A minibinder against the Streptococcus regulator of polyketide synthase expression

The starting design is a 63-residue minibinder that lays four strands and a helix against a mostly helical surface of its target, the regulator of polyketide synthase expression from Streptococcus.

The starting binder: MKKSKSKYYLVFEAGKRTYRIKISKKAFEGLKKYFEKQFGSPDYTIKDEDGREFRARFEEVKE

The target, possibly one domain of the full protein: MTSKDQLQQLFPKGRISTSRSESEELQLPLSEGVWFTLSKEDLTERELGLVELLLGELTQESQHPWAHYFHGTGPIPQELTTLQVIHAHIWTVSDEDGRQAWLDMMTKLLPNLKAYYTTNGHDYTFVLEQSTLFDVREILGDTLSAMEFDFGLRMTLFLGQMWPEKVVGLWPKLVMAEQSIFANWRTHHHQSNLLTFSQLYLWAGQLYPVFKEGLAPLIVHQQLEKEILALWQEGAVLTKAAQSLYIHRNTLQYRLDKWYDWTGLQLKDLTDLAVCYMVIVDMNL

Modelled complex:
């Protein structure tokens, strides 16, 4: 309330808007759907720094309960059996109606969605209670281009890893690391895409040690070290790996199916297998 | 009769830590193509948020 009058006094060239802007403008939230908008060109270096600090404080105070949880400043809003987060970055949007239509579509495509939020209008977090019954990669992979065309958006989606409650104590750190590797990816790659956890882990996962801290206990719990090593040595060929382990292929397939049901990682897929193998190699170093 | 064999590695360097993963020739060729297609290069350097350099590369060592 008074911040509106104070902001206008401090920044006379600022304007009140009901639409989101990106790149060249800063937007301070006044109320739902209403912003005080400033052009970066109209700000001194000091003013820009102060406004960016203020945006950080406002975002923190108004953060969604799930945002508070992931930042370590609040309790888990709802207990889940398996957490998956979809990270979305909007590069461009034609208008707010398109953005809202996209959000409505995401809600329809993800029946296991528990919440979504954004802290800056460009980066969205979708919190899922996930299981392999919903092939999120296929659903979103098949619809990404259509959503961009129909709603006037350019975006990149990053499908975070399925994290079972076994590692619930690490969930905030894992999700924040997912945000960080995704942000790093976007400084190097600007085209629309659908990214998987295994893809980004292969790209630069070694920068984020918490990922192995999350995956290693899962591999150990399922006692899959020998199976992963055998599959790696045999190029992900199930029958050859089973022969080298002196077990029936159906036994090995059952263990891989349990792992998939629990984590969403397919050990017969070379990229998912490589991730798990790299975790095992690091555990033995 | 038998010629020298090559060993193949996927190498990550993050700060002072080097992480060399021995891989088969087939995996070397396949992952190298995957990195080129998906990441734009099989040899790249990036920086984390703290300015630390991270490098990924493929290495063949002939014996």
């Amino acid at each position: 309330m008074t911040s509106k009058d104070q902001l206008q006094q401090l920044f006379p060239k600022g304007r009140i808007s009901t639409s989101r802007s990106e790149s060249e403008e800063l937007q301070l939230p006044l109320s739902e759907g209403v912003w005080f908008t400033l052009s970066k060109e109209d700000l001194t270096e000091r003013e820009l720094g102060l406004v960016e600090l203020l945006l950080g404080e406002l975002t923190q105070e108004s953060q969604h309960p799930w945002a508070h949880y992931f930042h370590g400043t609040g309790p888990i809003p709802q207990e889940l059996t398996t957490l998956q987060v979809i990270h979305a970055h909007i590069w461009t949007v034609s208008d707010e109606d398109g953005r809202q239509a996209w959000l409505d579509m995401m809600t329809k495509l993800l029946p296991n969605l528990k919440a979504y939020y954004t802290t800056n209008g460009h980066d969205y977090t979708f919190v899922l209670e996930q299981s392999t019954l919903f092939d999120v990669r296929e659903i979103l992979g098949d619809t990404l281009s259509a959503m961009e065309f129909d709603f006037g958006l350019r975006m990149t989606l990053f499908l975070g890893q399925m994290w079972p409650e076994k590692v619930v104590g690490l969930w905030p750190k894992l999700v924040m690391a997912e945000q960080s590797i995704f942000a790093n990816w976007r400084t190097h790659h600007h085209q629309s895409n659908l990214l998987t956890f295994s893809q980004l882990y292969l790209w630069a996962g070694q920068l984020y040690p918490v990922f192995k801290e999350g995956l290693a206990p899962l591999i150990v719990h399922q006692q899959l070290e020998k199976e992963i090593l055998a599959l790696w040595q045999e190029g992900a060929v199930l029958t050859k790996a089973a022969q080298s382990l002196y077990i029936h292929r159906n036994t090995l397939q059952y263990r891989l199916d349990k792992w998939y049901d629990w984590t969403g990682l397919q050990l017969k897929d070379l990229t998912d297998l490589a991730v798990c193998y790299m975790v095992i190699v690091d555990m033995n170093l | 009769m038998k010629k020298s064999k090559s060993k193949y590695y996927l190498v990550f360097e993050a700060g002072k830590r080097t992480y060399r993963i021995k891989i088969s020739k087939k995996a070397f060729e396949g992952l190298k193509k995957y990195f080129e297609k998906q990441f734009g290069s099989p040899d790249y350097t990036i920086k984390d948020e703290d300015g630390r350099e991270f490098r990924a590369r493929f290495e063949e060592v002939k014996e």

Every structure and outcome here comes from computed predictions, not from measurements.

From the binder's helix, Phe39 sits among target Trp185, Gln199, Leu202 and Trp203. Binder Tyr44, Ile46 and Phe54, on the third and fourth strands, cover the patch around target Trp203 and Leu207. On the first two strands, binder Phe12, Tyr19 and Ile21 span target Gln206, Tyr277, Met278 and Asp282. Throughout, residues numbered up to 63 are the binder's, and higher ones are the target's.

Round 1 changes tyrosine 19 to leucine and tyrosine 34 to phenylalanine. When these edits are applied, contact with the target is predicted to strengthen. Leu19 keeps target Gln206 and Asp282 and adds Val281, a natural partner for an aliphatic side chain. On the helix, Phe34 still rests on Thr271 without the hydroxyl. Binder Lys47 loses a backbone hydrogen bond to Asn184. Both edits carry forward.

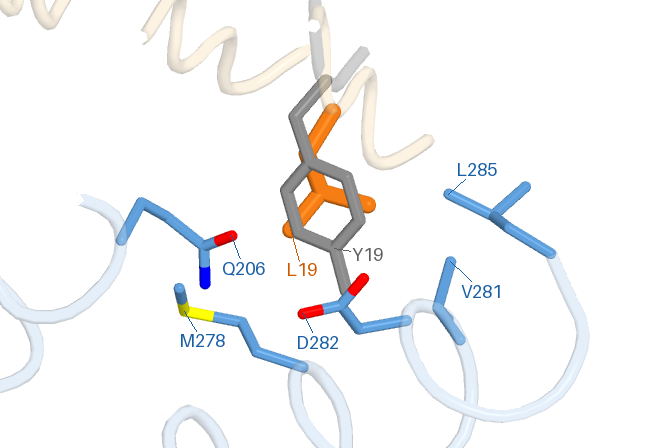
Tyrosine 19 to leucine near target Gln206, Val281 and Asp282, with the old side chain gray, the new one orange and target residues blue. Only one of the repeated predictions is pictured each time, with dashes for its possible hydrogen bonds; the text goes by what most predictions agree on, which may be fewer bonds.

Round 2 changes phenylalanine 12 to leucine and arginine 17 to methionine. Predicted binding goes down sharply, and the edits are dropped. Leu12 still meets target Gln206 and Met278. On the second strand, Arg17 offers a hydrogen bond to Gln206 and a salt bridge to Asp282, despite the like charge of nearby Lys212, whereas neutral Met17 finds no lasting partner. Losing those polar links may explain part of the fall.

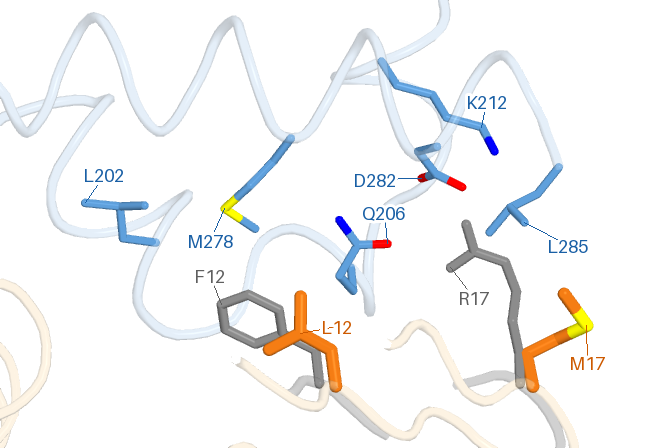
Phenylalanine 12 to leucine and arginine 17 to methionine, with target Gln206, Lys212, Met278 and Asp282.

In round 3, after alanine 14 to leucine and arginine 17 to phenylalanine, the binder is expected to hold on more loosely than the best design so far. Leu14, on the first strand, reaches target Leu207, and Phe17 leans on Leu285. These nonpolar contacts apparently fail to repay the loss at Asp282, which gives up both its salt bridge and its contact with binder Leu19. Neither edit stays.

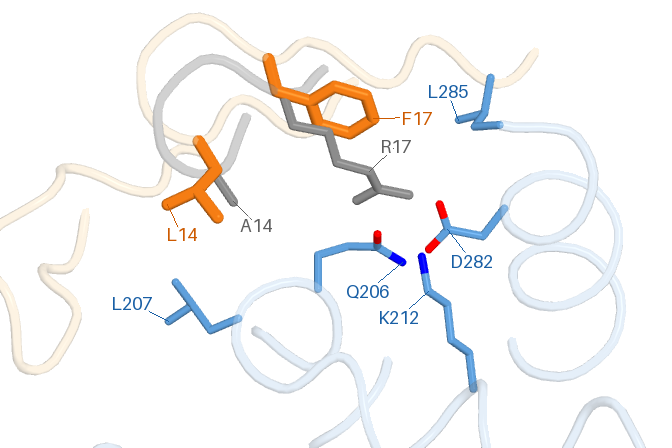
Alanine 14 to leucine and arginine 17 to phenylalanine, with target Leu207, Asp282 and Leu285.

Round 4 changes isoleucine 21 to leucine and tyrosine 44 to arginine. If these edits are made, binding is expected to be far poorer, so they are left behind. Leu21 adds target Val281, and Arg44 keeps the tyrosine's hydrogen bond to the Trp203 backbone while adding one to that of Leu202. Nearby, however, binder Ile46 comes away from His188 and Leu207, so the cost may lie in disturbed packing next door.

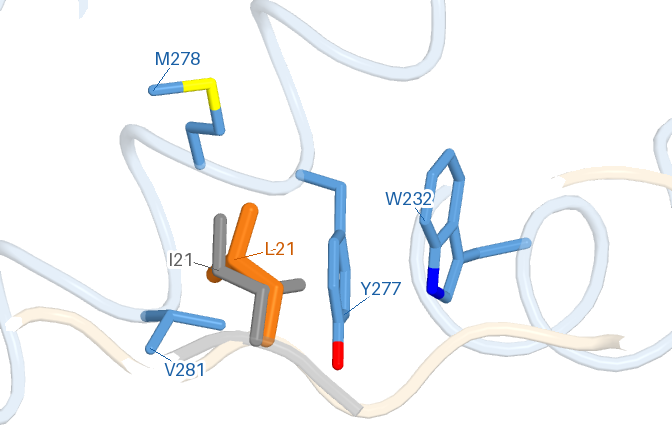
Isoleucine 21 to leucine, with target Tyr277, Met278 and Val281.

Round 5 changes phenylalanine 12 to valine and phenylalanine 39 to threonine. With both applied, modelled contact weakens greatly, and the pair is dropped. No reliable bound arrangement emerges. Small, polar threonine probably cannot fill the ring's place beside target Trp185 and Trp203, though the valine may share the blame.

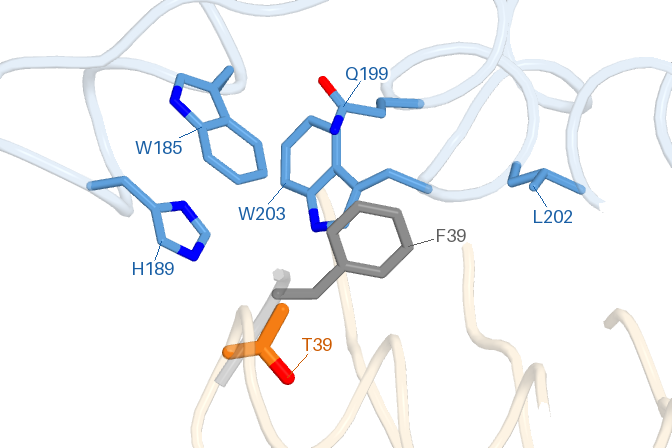
Phenylalanine 39 to threonine, overlaid on the earlier design's pose, with target Trp185, Leu202 and Trp203.

Round 6 changes glutamine 38 to arginine, tyrosine 44 to methionine and isoleucine 46 to leucine. Computed binding goes far down, and none is kept. The original residues hydrogen-bond to target Gln199 and the Trp203 backbone and cover His188, Trp203 and Leu207. The variant's placement is too uncertain to show which change matters.

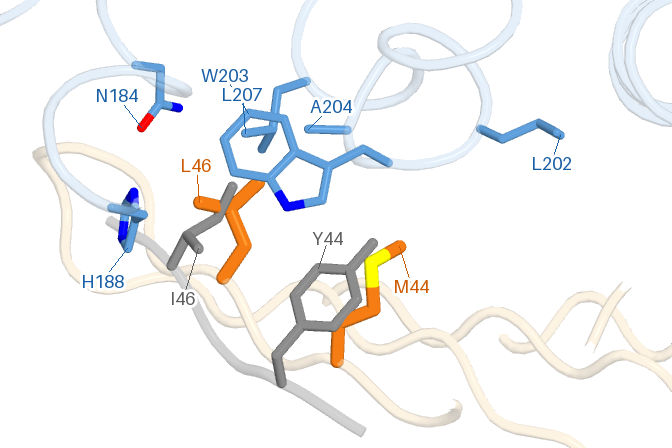
Isoleucine 46 to leucine and tyrosine 44 to methionine, with target His188, Trp203 and Leu207.

In round 7, after leucine 19 to asparagine, isoleucine 21 to aspartate and lysine 47 to aspartate, the predicted hold is much looser than that of the best design so far, which stays unchanged. The variant has no convincing fit. Lys47 only grazes the target beforehand, so the likelier cause is putting polar and charged groups against the hydrophobic patch of Tyr277, Met278 and Val281.

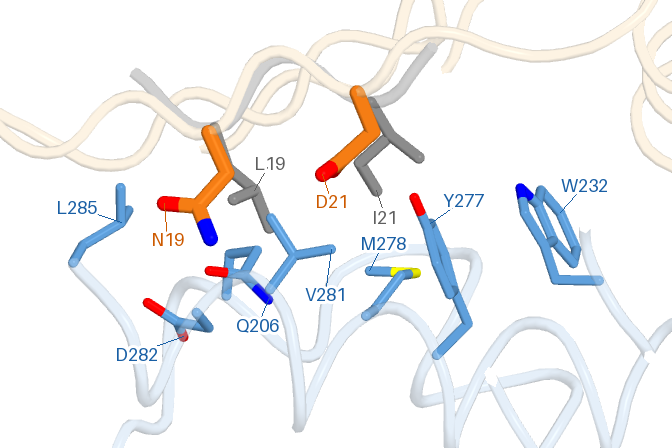
Leucine 19 to asparagine and isoleucine 21 to aspartate, overlaid on the earlier pose, with target Tyr277, Met278 and Val281.

Round 8 changes leucine 19 to alanine and phenylalanine 54 to isoleucine. If both are made, binding is predicted to be much poorer, and both are discarded. The binder cannot be placed with confidence. Alanine is presumably too short to reach target Val281, and isoleucine, branched close to the backbone, may sit badly in the ring's place over Trp203, Ala204, Gln206 and Leu207.

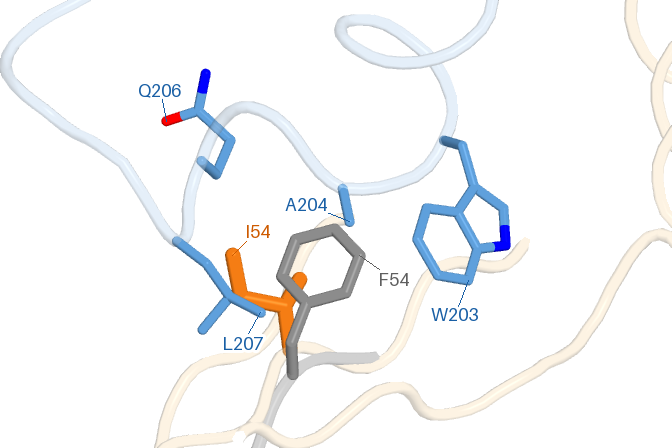
Phenylalanine 54 to isoleucine, overlaid on the earlier pose, with target Trp203, Ala204, Gln206 and Leu207.

Round 9 changes phenylalanine 34 to histidine and phenylalanine 54 to alanine. When they are applied, contact is expected to weaken severely, so neither carries forward. Histidine brings polarity to the position facing target Thr271, while alanine removes most of the side chain covering Ala204 and Leu207. Either could hurt, and there is no trustworthy structure to decide between them.

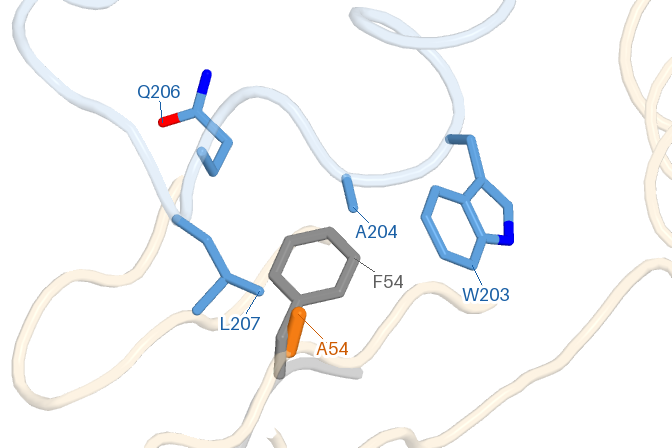
Phenylalanine 54 to alanine, overlaid on the earlier pose, with target Trp203, Ala204 and Leu207.

Round 10 changes leucine 19 to serine and phenylalanine 39 to tryptophan. Predicted binding falls steeply, and the edits are set aside. Ser19 loses target Val281 and merely brushes Gln206 and Asp282. Trp39 reaches Leu195 but gives up Leu202 and the backbone hydrogen bond to His189, while binder Gln38 loses its bond to Gln199. Lost strand packing and an oversized ring may both contribute.

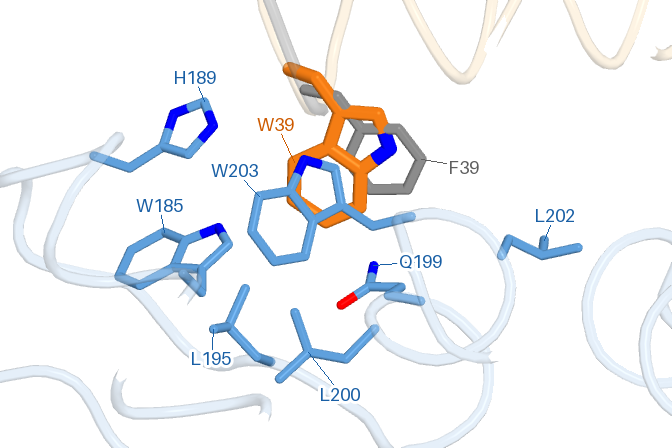
Phenylalanine 39 to tryptophan, with target Trp185, His189, Leu195, Leu202 and Trp203.

In round 11, after phenylalanine 12 to glutamine, threonine 18 to valine and phenylalanine 54 to leucine, the binder is predicted to hold on more tightly than the best design so far. Gln12 stays against target Gln206 and hydrogen-bonds to the Leu202 backbone, which a phenyl ring cannot do. It leaves Met278, but binder Leu19 picks that residue up. Leu54 retains Ala204, Gln206 and Leu207, Val18 just skims Leu285, and binder Lys47 regains its bond to Asn184. All three edits carry forward and share the credit.

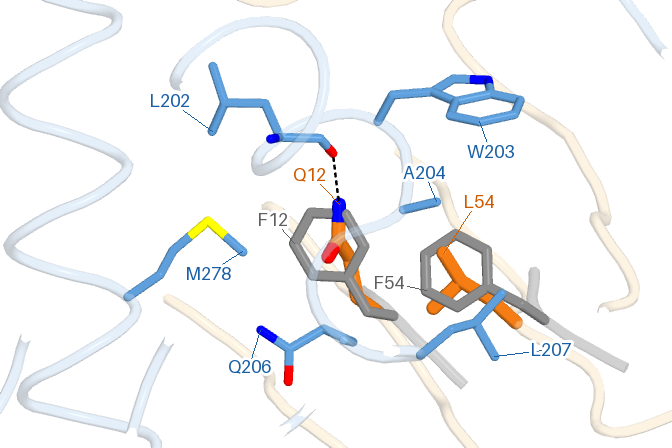
Phenylalanine 54 to leucine and phenylalanine 12 to glutamine, with target Leu202, Gln206, Leu207 and Met278.

Round 12 changes leucine 19 to tyrosine, lysine 37 to glutamate and leucine 54 to valine. If these are made, binding is expected to be far poorer, and none is retained. No dependable complex is found. Tyr19 is accommodated in the starting design, and Lys37 on the helix has no regular target partner, so suspicion falls on valine, perhaps too short to cover Ala204 and Leu207.

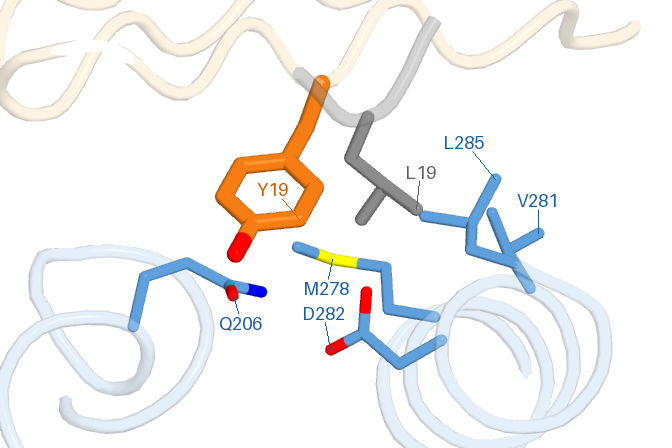
Leucine 19 to tyrosine, with target Gln206, Met278, Val281 and Asp282.

Round 13 changes phenylalanine 39 to tyrosine and tyrosine 44 to phenylalanine. When the pair is applied, contact is predicted to weaken, so it is dropped. Tyr39 keeps its packing and trades the bond to target His189 for bonds to the Gln199 and Trp203 backbones. Phe44 still lies on Trp203 but cannot hydrogen-bond to it. The hydroxyl seems more useful at position 44 than at 39.

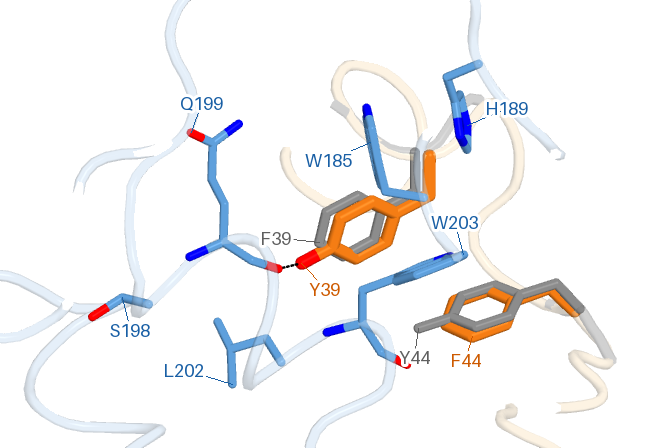
Phenylalanine 39 to tyrosine and tyrosine 44 to phenylalanine, with target His189, Gln199 and Trp203.

Round 14 changes leucine 10 to alanine, leucine 31 to valine and phenylalanine 34 to isoleucine. Computed binding stays roughly put, and the edits are not adopted. Leu10, on the first strand, has only a glancing contact with target Met278 to lose. On the helix, Val31 keeps Trp232 and Leu270, and Ile34 shifts from Gln199 and Thr271 to Leu270. This region appears to tolerate smaller nonpolar residues.

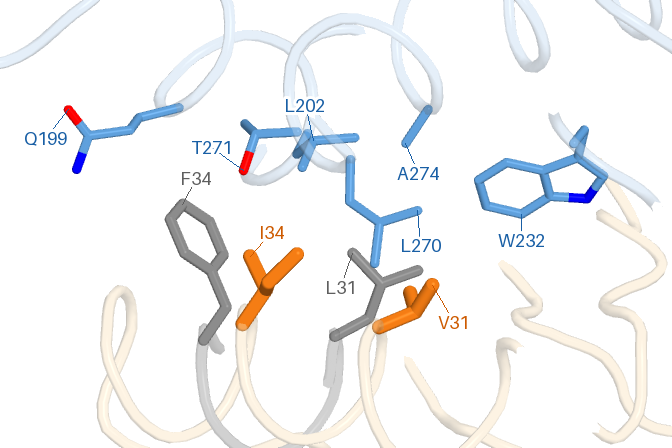
Phenylalanine 34 to isoleucine and leucine 31 to valine, with target Trp232, Leu270 and Thr271.

In round 15, after isoleucine 23 to alanine and aspartate 48 to asparagine, the modelled hold is tighter than that of the best design so far. Ala23, in a loop, still touches target Trp232, and binder Ala27 joins it, perhaps because less bulk allows a closer approach. On the third strand, uncharged Asn48 settles onto nonpolar Leu207, which the aspartate hardly reaches. Binder Arg17 also gains contact with Leu285 and a hydrogen bond to the Asp282 backbone. Both edits carry forward.

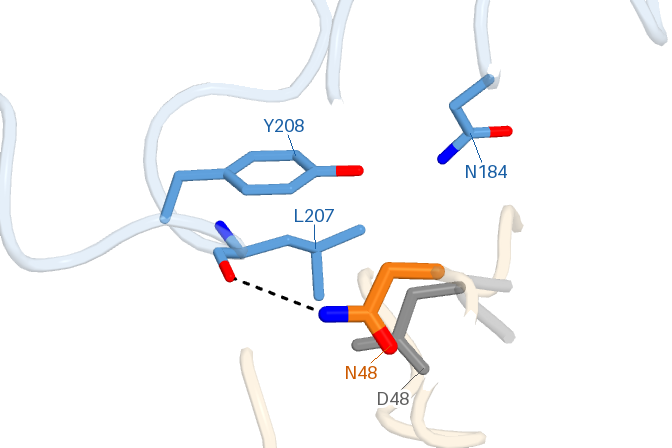
Aspartate 48 to asparagine, with target Asn184, Leu207 and Tyr208.

Round 16 changes isoleucine 21 to valine and tyrosine 44 to tryptophan. If both are made, predicted binding is poorer, and neither stays. The shorter Val21 loses target Met278. Trp44 preserves the packing and hydrogen bond at Trp203, but binder Phe39 leaves Leu202 and Asn48 leaves Leu207, suggesting a less snug fit overall.

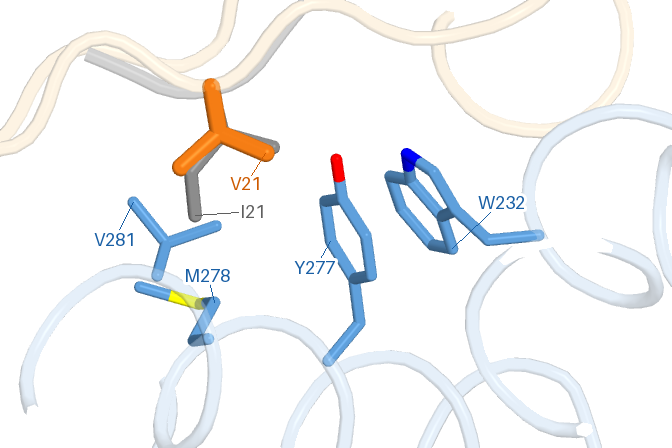
Isoleucine 21 to valine, with target Trp232, Tyr277 and Met278.

Round 17 changes glutamine 12 to asparagine and tyrosine 44 to glutamate. When these are applied, contact is expected to weaken drastically, and they are discarded. The binder's position is unresolved. Asparagine may fall short of the target's Leu202 backbone, and glutamate offers Trp203 neither a ring nor a hydrogen-bond donor.

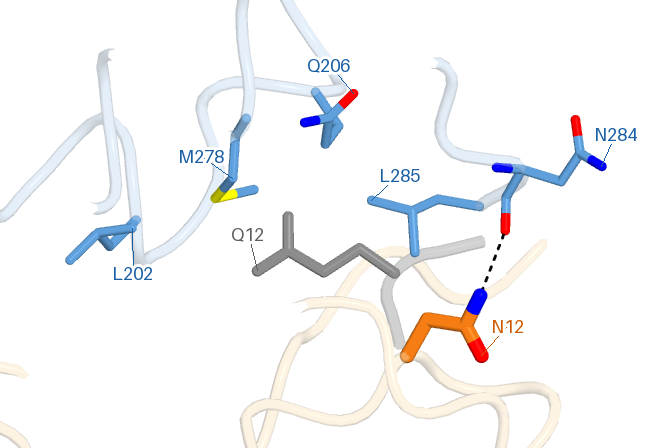
Glutamine 12 to asparagine, with target Leu202, Gln206 and Met278.

The best design overall comes from round 15 and is predicted to bind far better than the start. Its new residues are Gln12, Val18, Leu19, Ala23, Phe34, Asn48 and Leu54.

Its sequence: MKKSKSKYYLVQEAGKRVLRIKASKKAFEGLKKFFEKQFGSPDYTIKNEDGRELRARFEEVKE

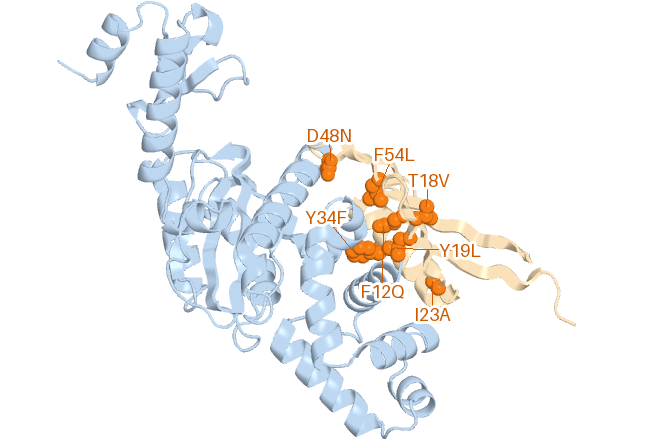
The whole final complex, with the target pale blue, the binder pale orange and side chains that differ from the start as orange spheres.

Because the edits come in groups, lessons about single positions are inferences. The predictions favor a hydrophobic center on the binder: Phe39 beside target Trp185 and Trp203, Tyr44 both packing and hydrogen-bonding at Trp203, and Ile46 and Leu54 over Ala204 and Leu207. Aliphatic Leu19 and Ile21 cover the patch around target Met278. Around these, they favor Gln12 bonding to the target's Leu202 backbone, Arg17 paired with Asp282, a small residue at 23 and a neutral one at 48. They disfavor small or strongly polar residues at 19 and 21, short or beta-branched ones at 54, and every tested replacement of Arg17, Phe39 or Tyr44.